# Nanobody mutations against a Treponema RelE family toxin

The target is a RelE family toxin from a type II toxin-antitoxin system of Treponema.

Target sequence: MTVVFAEKAKKEFLKLDKPVQKQIQIFIVKLQNMEDPRVSGKALGGNLAGMWRYRVGDYRLVCEIENDKILINNLFFAKPL

Starting nanobody, numbered sequentially along the chain: QVQLVESGGGLVQAGGSLRLACIASGRTSILGAMAWFRQAPGKEREFVAAIRLSDGSTYYGESVKGRFTISRDNAKNTVYLQMNRLKPEDTAVYFCAALGLIILDVRDPELYIFWGQGTQVTVSS

In silico complex, binder last:
């Protein structure tokens, strides 16, 4: 699986503190090693149907997964209440 | 899962040469870059050289530029560091390391998630 960051997600990723960048990197490497990365994700519905959400600490990744490619569309902070 | 194993370290006289190898095993197709770092006793870890696996771009620390060459053999998942005109100041443990993402800064040791155990290089005067 090849992982690609959309421009908005890349900008958000590069702003993160280095420990957080490393944590997200470790998670992405695990996804790339899976036969089917959808198994560990949450399928989204509605206007986001066909996308997948992943949780890494307090951050969320929203991805499209097609063929052998994972496109990270969005990366955002989502602290639990 | 990626494992890195260094080899080729040893004792050499100043002015001599050594060639280090780093063999990567496991799911190496996911790697973005491989690099060499070094650490002498009582000093901070220093960037030596890196190669981006996507396009073969190479990067060198200023203290080694022109003397060291990083290269790769994709068929064997191996990265080499050719070290020429060695100086006593090059004495250190040399570590192979790898990044999972190509967008990361190759020079920053804090970002590397795969590390070998290191190989000692000793340059006698």
């Amino acid at each position: 699986m090849t992982v690609v960051f959309a421009e908005k997600a890349k900008k958000e990723f590069l702003k993160l503190d280095k420990p957080v960048q490393k944590q997200i990197q470790i998670f992405i490497v695990k996804l790339q090693n899976m036969e089917d990365p959808r198994v560990s994700g949450k399928a989204l519905g509605g206007n986001l149907a066909g996308m997948w959400r992943y949780r890494v600490g307090d951050y969320r990744l929203v991805c499209e997964i097609e063929n052998d490619k994972i496109l990270i569309n969005n990366l955002f902070f989502a602290k639990p209440l | 899962q990626v494992q890195l194993v260094e080899s080729g370290g040893g004792l050499v006289q100043a002015g001599g040469s050594l060639r280090l190898a780093c063999i990567a095993s496991g799911r190496t197709s996911i790697l973005g870059a491989m690099a060499w770092f070094r650490q002498a006793p009582g000093k901070e870890r220093e960037f030596v050289a890196a190669i981006r696996l996507s396009d073969g771009s190479t990067y060198y620390g200023e203290s080694v530029k022109g003397r060291f060459t990083i290269s790769r053999d994709n068929a064997k998942n191996t990265v080499y560091l050719q070290m020429n005109r060695l100086k006593p100041e090059d004495t250190a443990v040399y570590f192979c390391a790898a990044l999972g993402l190509i967008i990361l800064d190759v020079r920053d040791p804090e970002l590397y998630i795969f590390w070998g155990q290191g190989t000692q290089v000793t340059v006698s005067s």

All structures and binding effects described here are predicted by computation rather than measured in a laboratory.

## Leu104Val

Problem: The starting nanobody is the first template, meaning the best design so far. Its Leu104, in CDR3, rests against target Phe13, Gln21 and Gln25. What happens with the shorter valine?

Solution: Predicted binding is greatly reduced, and the template keeps Leu104. The variant has no reliable modelled position on the target. Valine probably cannot reach the surface that leucine covers.

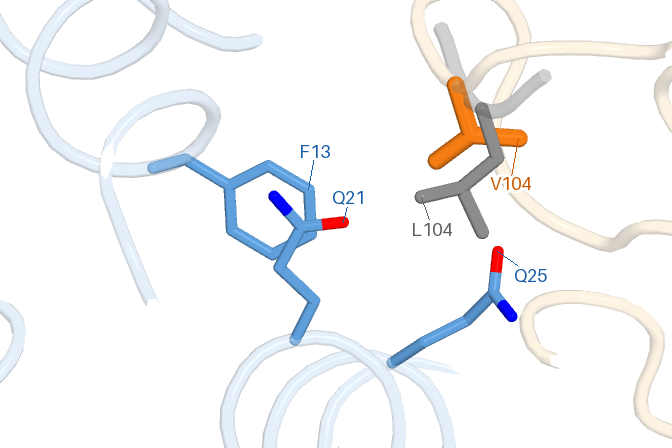
Leu104Val, with the old side chain in gray, the new one in orange, and target Phe13, Gln21 and Gln25 in blue. Here and below, any dashes link polar atoms that lie close in one sampled model; the text counts only contacts that most of the models share.

## Leu101Gln

Problem: Leu101 in CDR3 sits among target Phe5, Phe13, Gln25 and Ile28. How does glutamine fare here?

Solution: It sharply reduces predicted binding, so Leu101 stays. No convincing complex emerges. A likely reason is the cost of burying a polar amide in a mostly hydrophobic patch.

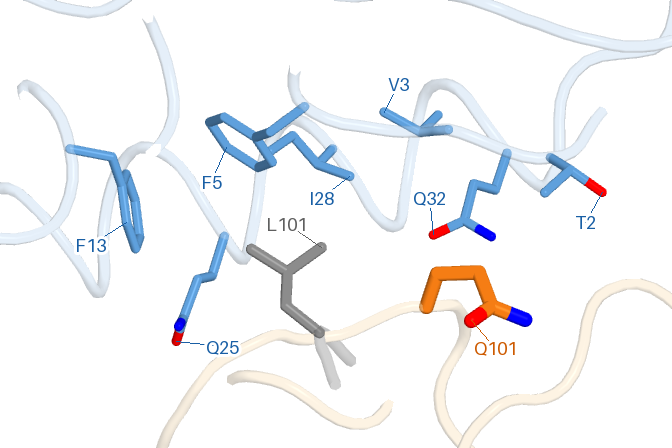
Leu101Gln with nearby target residues, including Phe5, Phe13, Gln25 and Ile28.

## Arg107Tyr

Problem: Arg107 lies in CDR3 but makes no lasting contact with the target. Does exchanging it for tyrosine matter?

Solution: Predicted binding is improved, and Arg107Tyr joins the template. Tyrosine makes no consistent contact either, so the contacts do not explain the gain. Removing a positive charge may help the loop approach a lysine-rich site, or tyrosine may favor a useful loop shape.

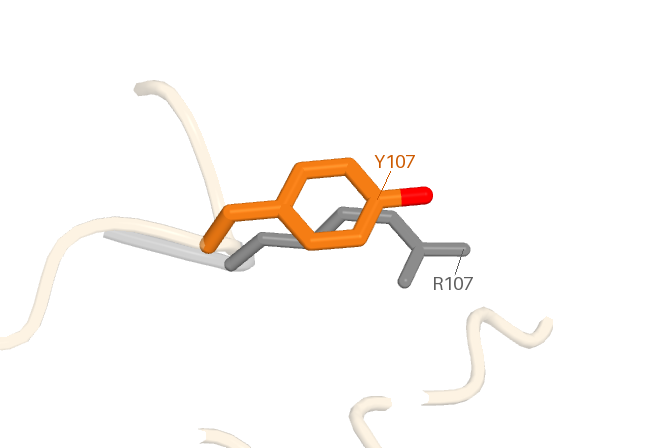
Arg107Tyr, with no target residue near enough to be drawn.

## Leu111Val

Problem: In CDR3, Leu111 leans on target Lys18 while its backbone hydrogen-bonds to target Gln25. What does valine do at this position?

Solution: Predicted binding is strongly reduced, and the mutation is dropped. The variant cannot be placed with confidence. Valine is shorter and branches nearer the backbone, so it might both lose reach and disturb the hydrogen bond.

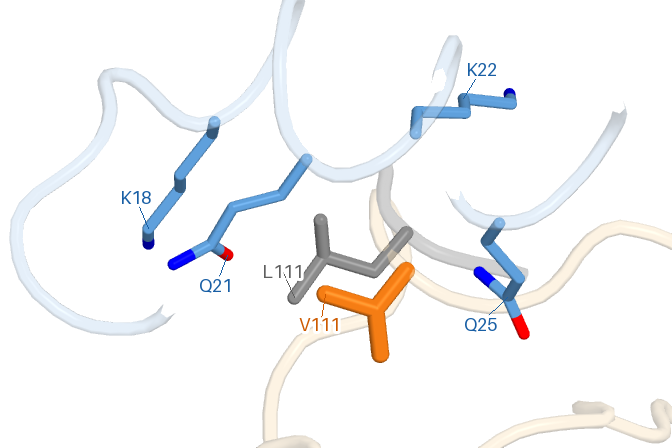
Leu111Val beside target Lys18, Gln21, Lys22 and Gln25.

## Ile103Val

Problem: Ile103 in CDR3 touches target Phe5, Lys10 and Phe13. What follows from valine, which keeps the branching but has one carbon fewer?

Solution: The result is a large reduction in predicted binding, and Ile103 remains. No dependable binding arrangement is found. The extra carbon may fill space beside the target's aromatic rings, a reminder that chemically similar residues need not be interchangeable.

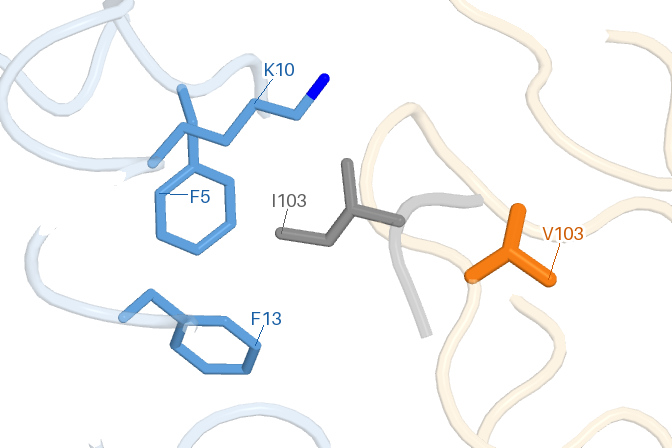
Ile103Val beside target Phe5, Lys10 and Phe13.

## Ile113Lys

Problem: Ile113 in CDR3 lies along a target helix, against Lys22, Gln25, Ile26 and Val29. What is the effect of lysine?

Solution: Predicted binding is much reduced, leaving the template as it is. The variant's placement is uncertain. Lysine would bring a positive charge to a partly hydrophobic surface next to target Lys22, which plausibly adds repulsion to poorer packing.

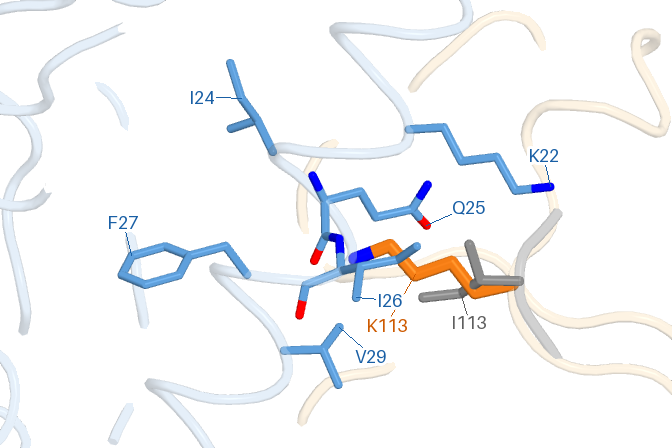
Ile113Lys overlaid on the template's pose, near target Lys22, Gln25, Ile26 and Val29.

## Leu101Val

Problem: The nanobody's Leu101 contacts target Phe5, Phe13, Gln25 and Ile28. How does valine, smaller but still hydrophobic, compare?

Solution: Valine greatly reduces predicted binding and is not kept. It still touches target Gln25 and Ile28 but loses both phenylalanines, and a backbone hydrogen bond from nanobody Glu110 to target Lys22 disappears. This position seems to need reach as well as hydrophobicity.

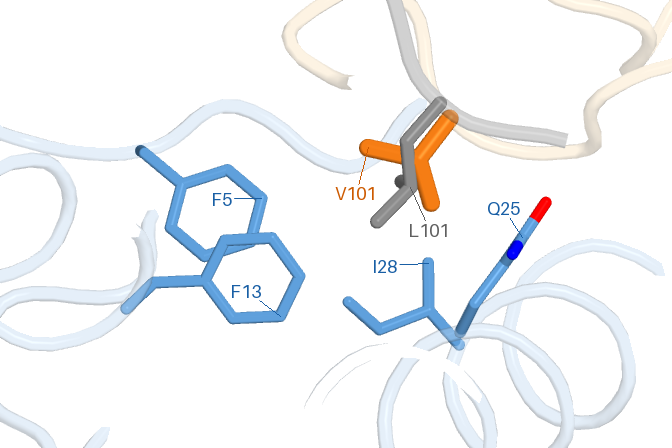
Leu101Val with target Phe5, Phe13, Gln25 and Ile28.

## Arg27Glu

Problem: Arg27 in CDR1 lies against target Asn33. What happens when glutamate reverses its charge?

Solution: Predicted binding is markedly reduced, so Arg27 stays. Glutamate keeps the contact with target Asn33 and even adds a hydrogen bond to it, leaving the loss unexplained by the contacts. An extra hydrogen bond does not guarantee a better design.

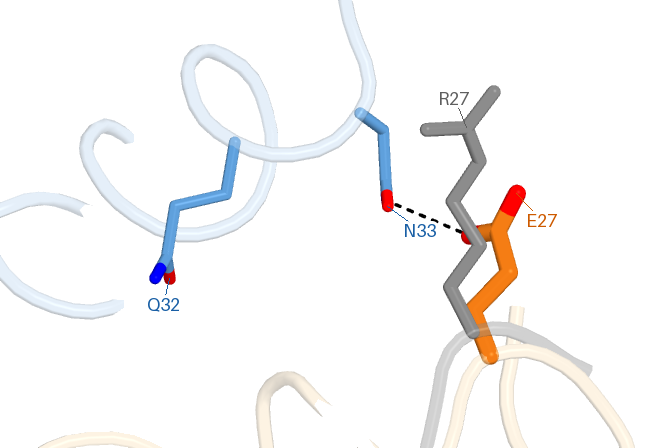
Arg27Glu beside target Gln32 and Asn33.

## Asp108Ser

Problem: Asp108 in CDR3 touches target Lys18 and forms a salt bridge with it. How does the small, neutral serine perform?

Solution: Serine improves predicted binding, and the template now carries Arg107Tyr and Asp108Ser. Ser108 stays against target Lys18 and hydrogen-bonds to it, while nanobody Glu110 also comes to rest on that lysine. With Asp105 and Glu110 in the same loop, the charge at 108 may be dispensable, and serine may let its neighbors settle more comfortably.

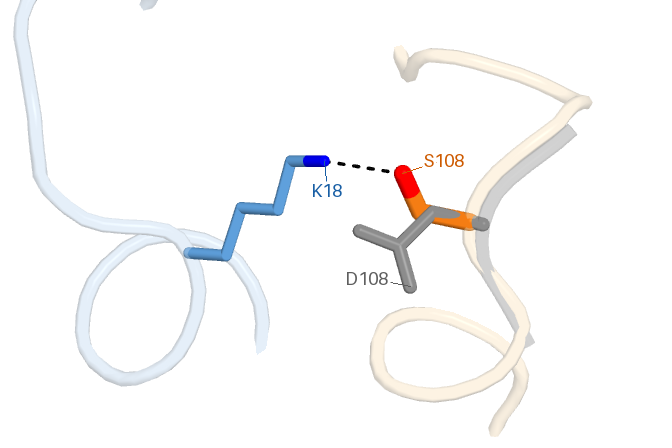
Asp108Ser next to target Lys18.

## Tyr112Glu

Problem: Tyr112 in CDR3 only grazes target Lys22. What does a negatively charged glutamate do in its place?

Solution: Predicted binding is severely reduced, and Tyr112 is retained. The variant yields no trustworthy complex. So light a contact hardly explains the loss; the ring may instead support the nanobody's own loop structure.

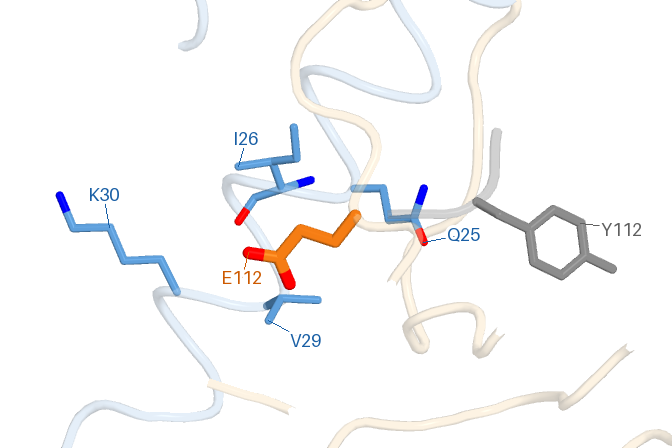
Tyr112Glu overlaid on the template's pose, with target Gln25, Ile26, Val29 and Lys30.

## Ile102Gly

Problem: Ile102 sits between Leu101 and Ile103 in CDR3, with no persistent target contact of its own. What if glycine removes its side chain?

Solution: The mutation greatly reduces predicted binding and is set aside. No clear binding position emerges. Glycine makes a backbone more flexible, so it may loosen the stretch that presents both neighbors to the target.

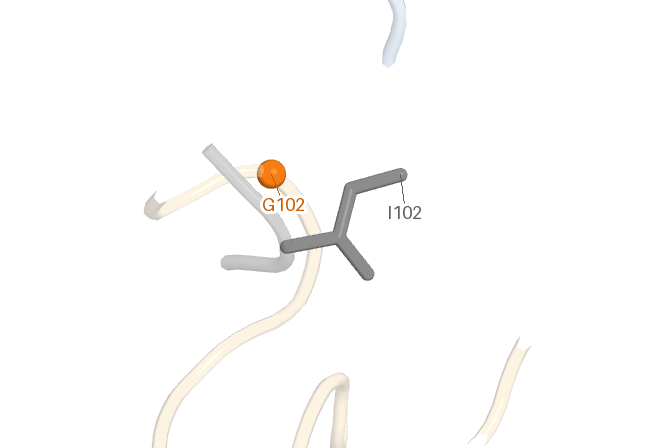
Ile102Gly overlaid on the template's pose, with no target residue close enough to show.

## Gly32Lys

Problem: Gly32 in CDR1 has no regular contact with the target. What comes of adding a long, charged lysine?

Solution: Predicted binding is essentially unchanged, and the template keeps glycine. The lysine finds no stable partner on the target, perhaps because it reaches toward solvent. Nanobody Ile30 loses its contact with target Gln32, and nanobody Glu110 loses its backbone hydrogen bond to target Lys22, apparently at little net cost.

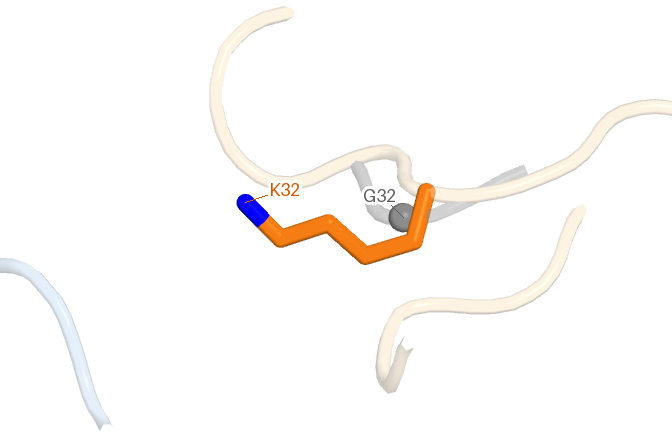
Gly32Lys, with no target residue within drawing range.

## Gly100Ile

Problem: Gly100 in CDR3 hydrogen-bonds through its backbone to target Gln25. How does adding an isoleucine side chain affect the design?

Solution: Predicted binding is strongly reduced, so Gly100 stays. Isoleucine preserves the hydrogen bond and adds packing against target Gln25, Ile28 and Val29. Elsewhere, nanobody Arg27 trades its contact with target Asn33 for a hydrogen bond to the backbone of target Gln32, and nanobody Glu110 loses its backbone bond to target Lys22. The added bulk may strain the loop or shift its seating, outweighing the new contacts.

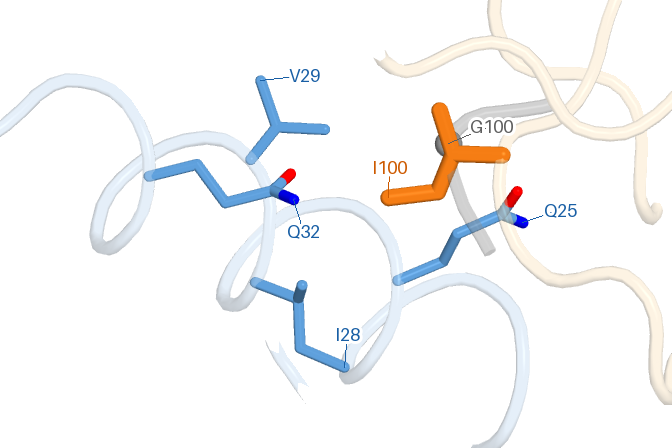
Gly100Ile with target Gln25, Ile28, Val29 and Gln32.

## Ile113Tyr

Problem: In the current template, Ile113 meets target Lys22, Gln25 and Ile26. What is the result of an aromatic tyrosine here?

Solution: Predicted binding is reduced by a wide margin, and isoleucine remains. The variant has no well-defined placement. Together with the lysine result, this suggests that the helix surface suits a compact, nonpolar side chain.

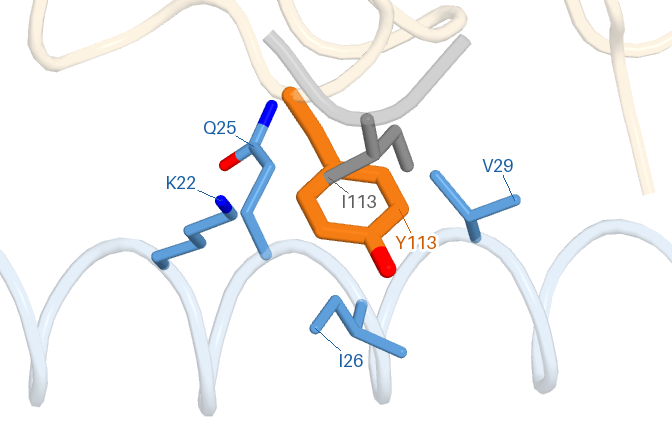
Ile113Tyr beside target Lys22, Gln25, Ile26 and Val29.

## Leu104Asp

Problem: The nanobody's Leu104 covers target Phe13, Gln21 and Gln25. How does aspartate, similar in shape but charged, compare?

Solution: Aspartate sharply reduces predicted binding and is not carried forward. It touches target Leu14 in place of leucine's partners. Nanobody Ile103 also loses target Phe5, although nanobody Arg27 gains a hydrogen bond to the backbone of target Gln32. Like valine, aspartate probably fails to supply the hydrophobic reach of leucine.

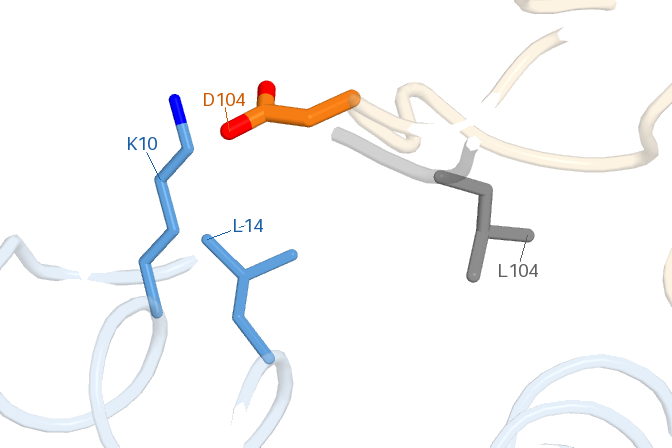
Leu104Asp, with the template overlaid on the variant's pose, near target Lys10 and Leu14.

## Gly100His

Problem: Nanobody Gly100 engages target Gln25 through a backbone hydrogen bond. What happens with histidine and its flat, polar ring?

Solution: Predicted binding is greatly reduced, and the template again keeps glycine. No reliable complex is obtained. Since two quite different side chains both do poorly, the position probably depends on glycine's small size or backbone freedom.

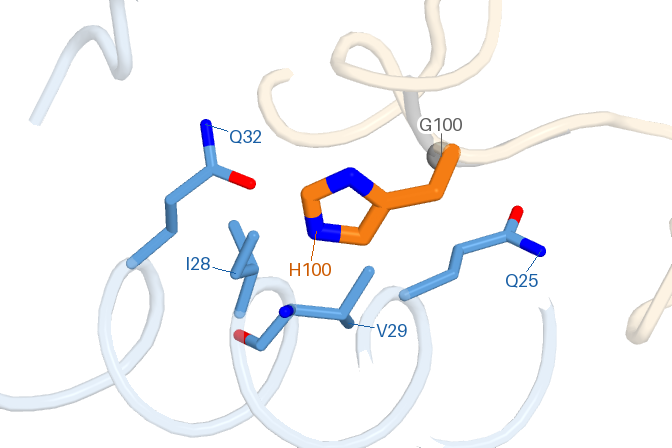
Gly100His overlaid on the template's pose, with target Gln25, Ile28, Val29 and Gln32.

## Leu101Trp

Problem: Nanobody Leu101 occupies the patch formed by target Phe5, Phe13, Gln25 and Ile28. What does the larger, aromatic tryptophan do there?

Solution: It heavily reduces predicted binding, so Leu101 stays. The variant cannot be positioned convincingly, and its double ring is probably too bulky. With glutamine apparently too polar and valine too short, leucine is the best match among the residues tried.

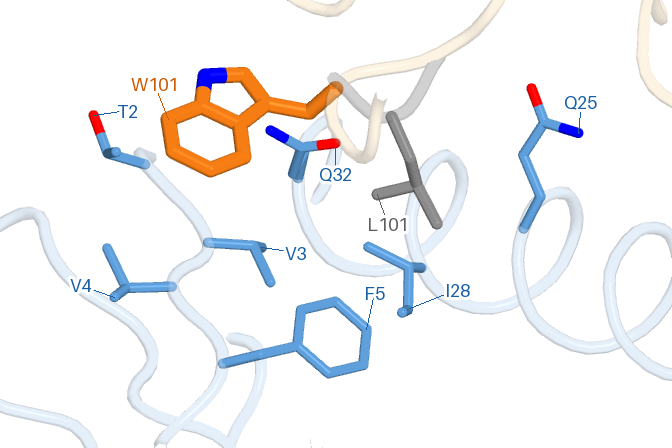
Leu101Trp overlaid on the template's pose, near target residues including Phe5, Gln25, Ile28 and Gln32.

## The design with Arg107Tyr and Asp108Ser

The best design overall carries Arg107Tyr and Asp108Ser. Its predicted binding is greatly improved over the starting nanobody, and its interface is modelled with moderate confidence.

Final sequence: QVQLVESGGGLVQAGGSLRLACIASGRTSILGAMAWFRQAPGKEREFVAAIRLSDGSTYYGESVKGRFTISRDNAKNTVYLQMNRLKPEDTAVYFCAALGLIILDVYSPELYIFWGQGTQVTVSS

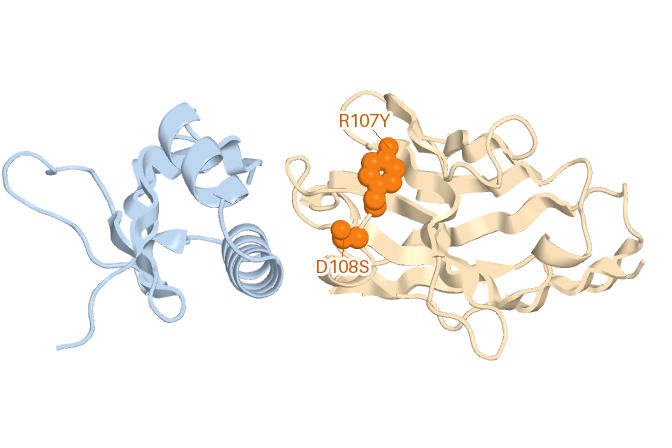
The whole final complex, with the target in pale blue, the nanobody in pale orange, and the Arg107Tyr and Asp108Ser side chains as orange spheres.

## What this target wants from a binder

The predictions favor a closely fitted hydrophobic CDR3. Nanobody Leu101, Ile103 and Leu104 gather around target Phe13, with the first two also reaching target Phe5, while nanobody Leu111 and Ile113 cover the helical surface from target Lys18 to Ile26. The backbones of nanobody Gly100 and Leu111 hydrogen-bond to target Gln25, and glycine is preferred at position 100.

Around target Lys18, the favored arrangement is a small, neutral hydrogen-bonding residue at nanobody position 108, with Asp105 and Glu110 supplying salt bridges in the final model. In CDR1, Ile30 rests on target Val29 and Gln32, and arginine is preferred to glutamate at position 27, beside target Asn33. Tyrosine is favored over arginine at nanobody position 107, despite making no lasting contact.

The predictions argue against shortening the hydrophobic contact residues, putting polar or charged groups at 101, 104 or 113, and adding bulk at 100, 101 or 113. They also favor keeping nanobody Ile102 and Tyr112, which touch the target little or not at all but may hold the binding loop in shape.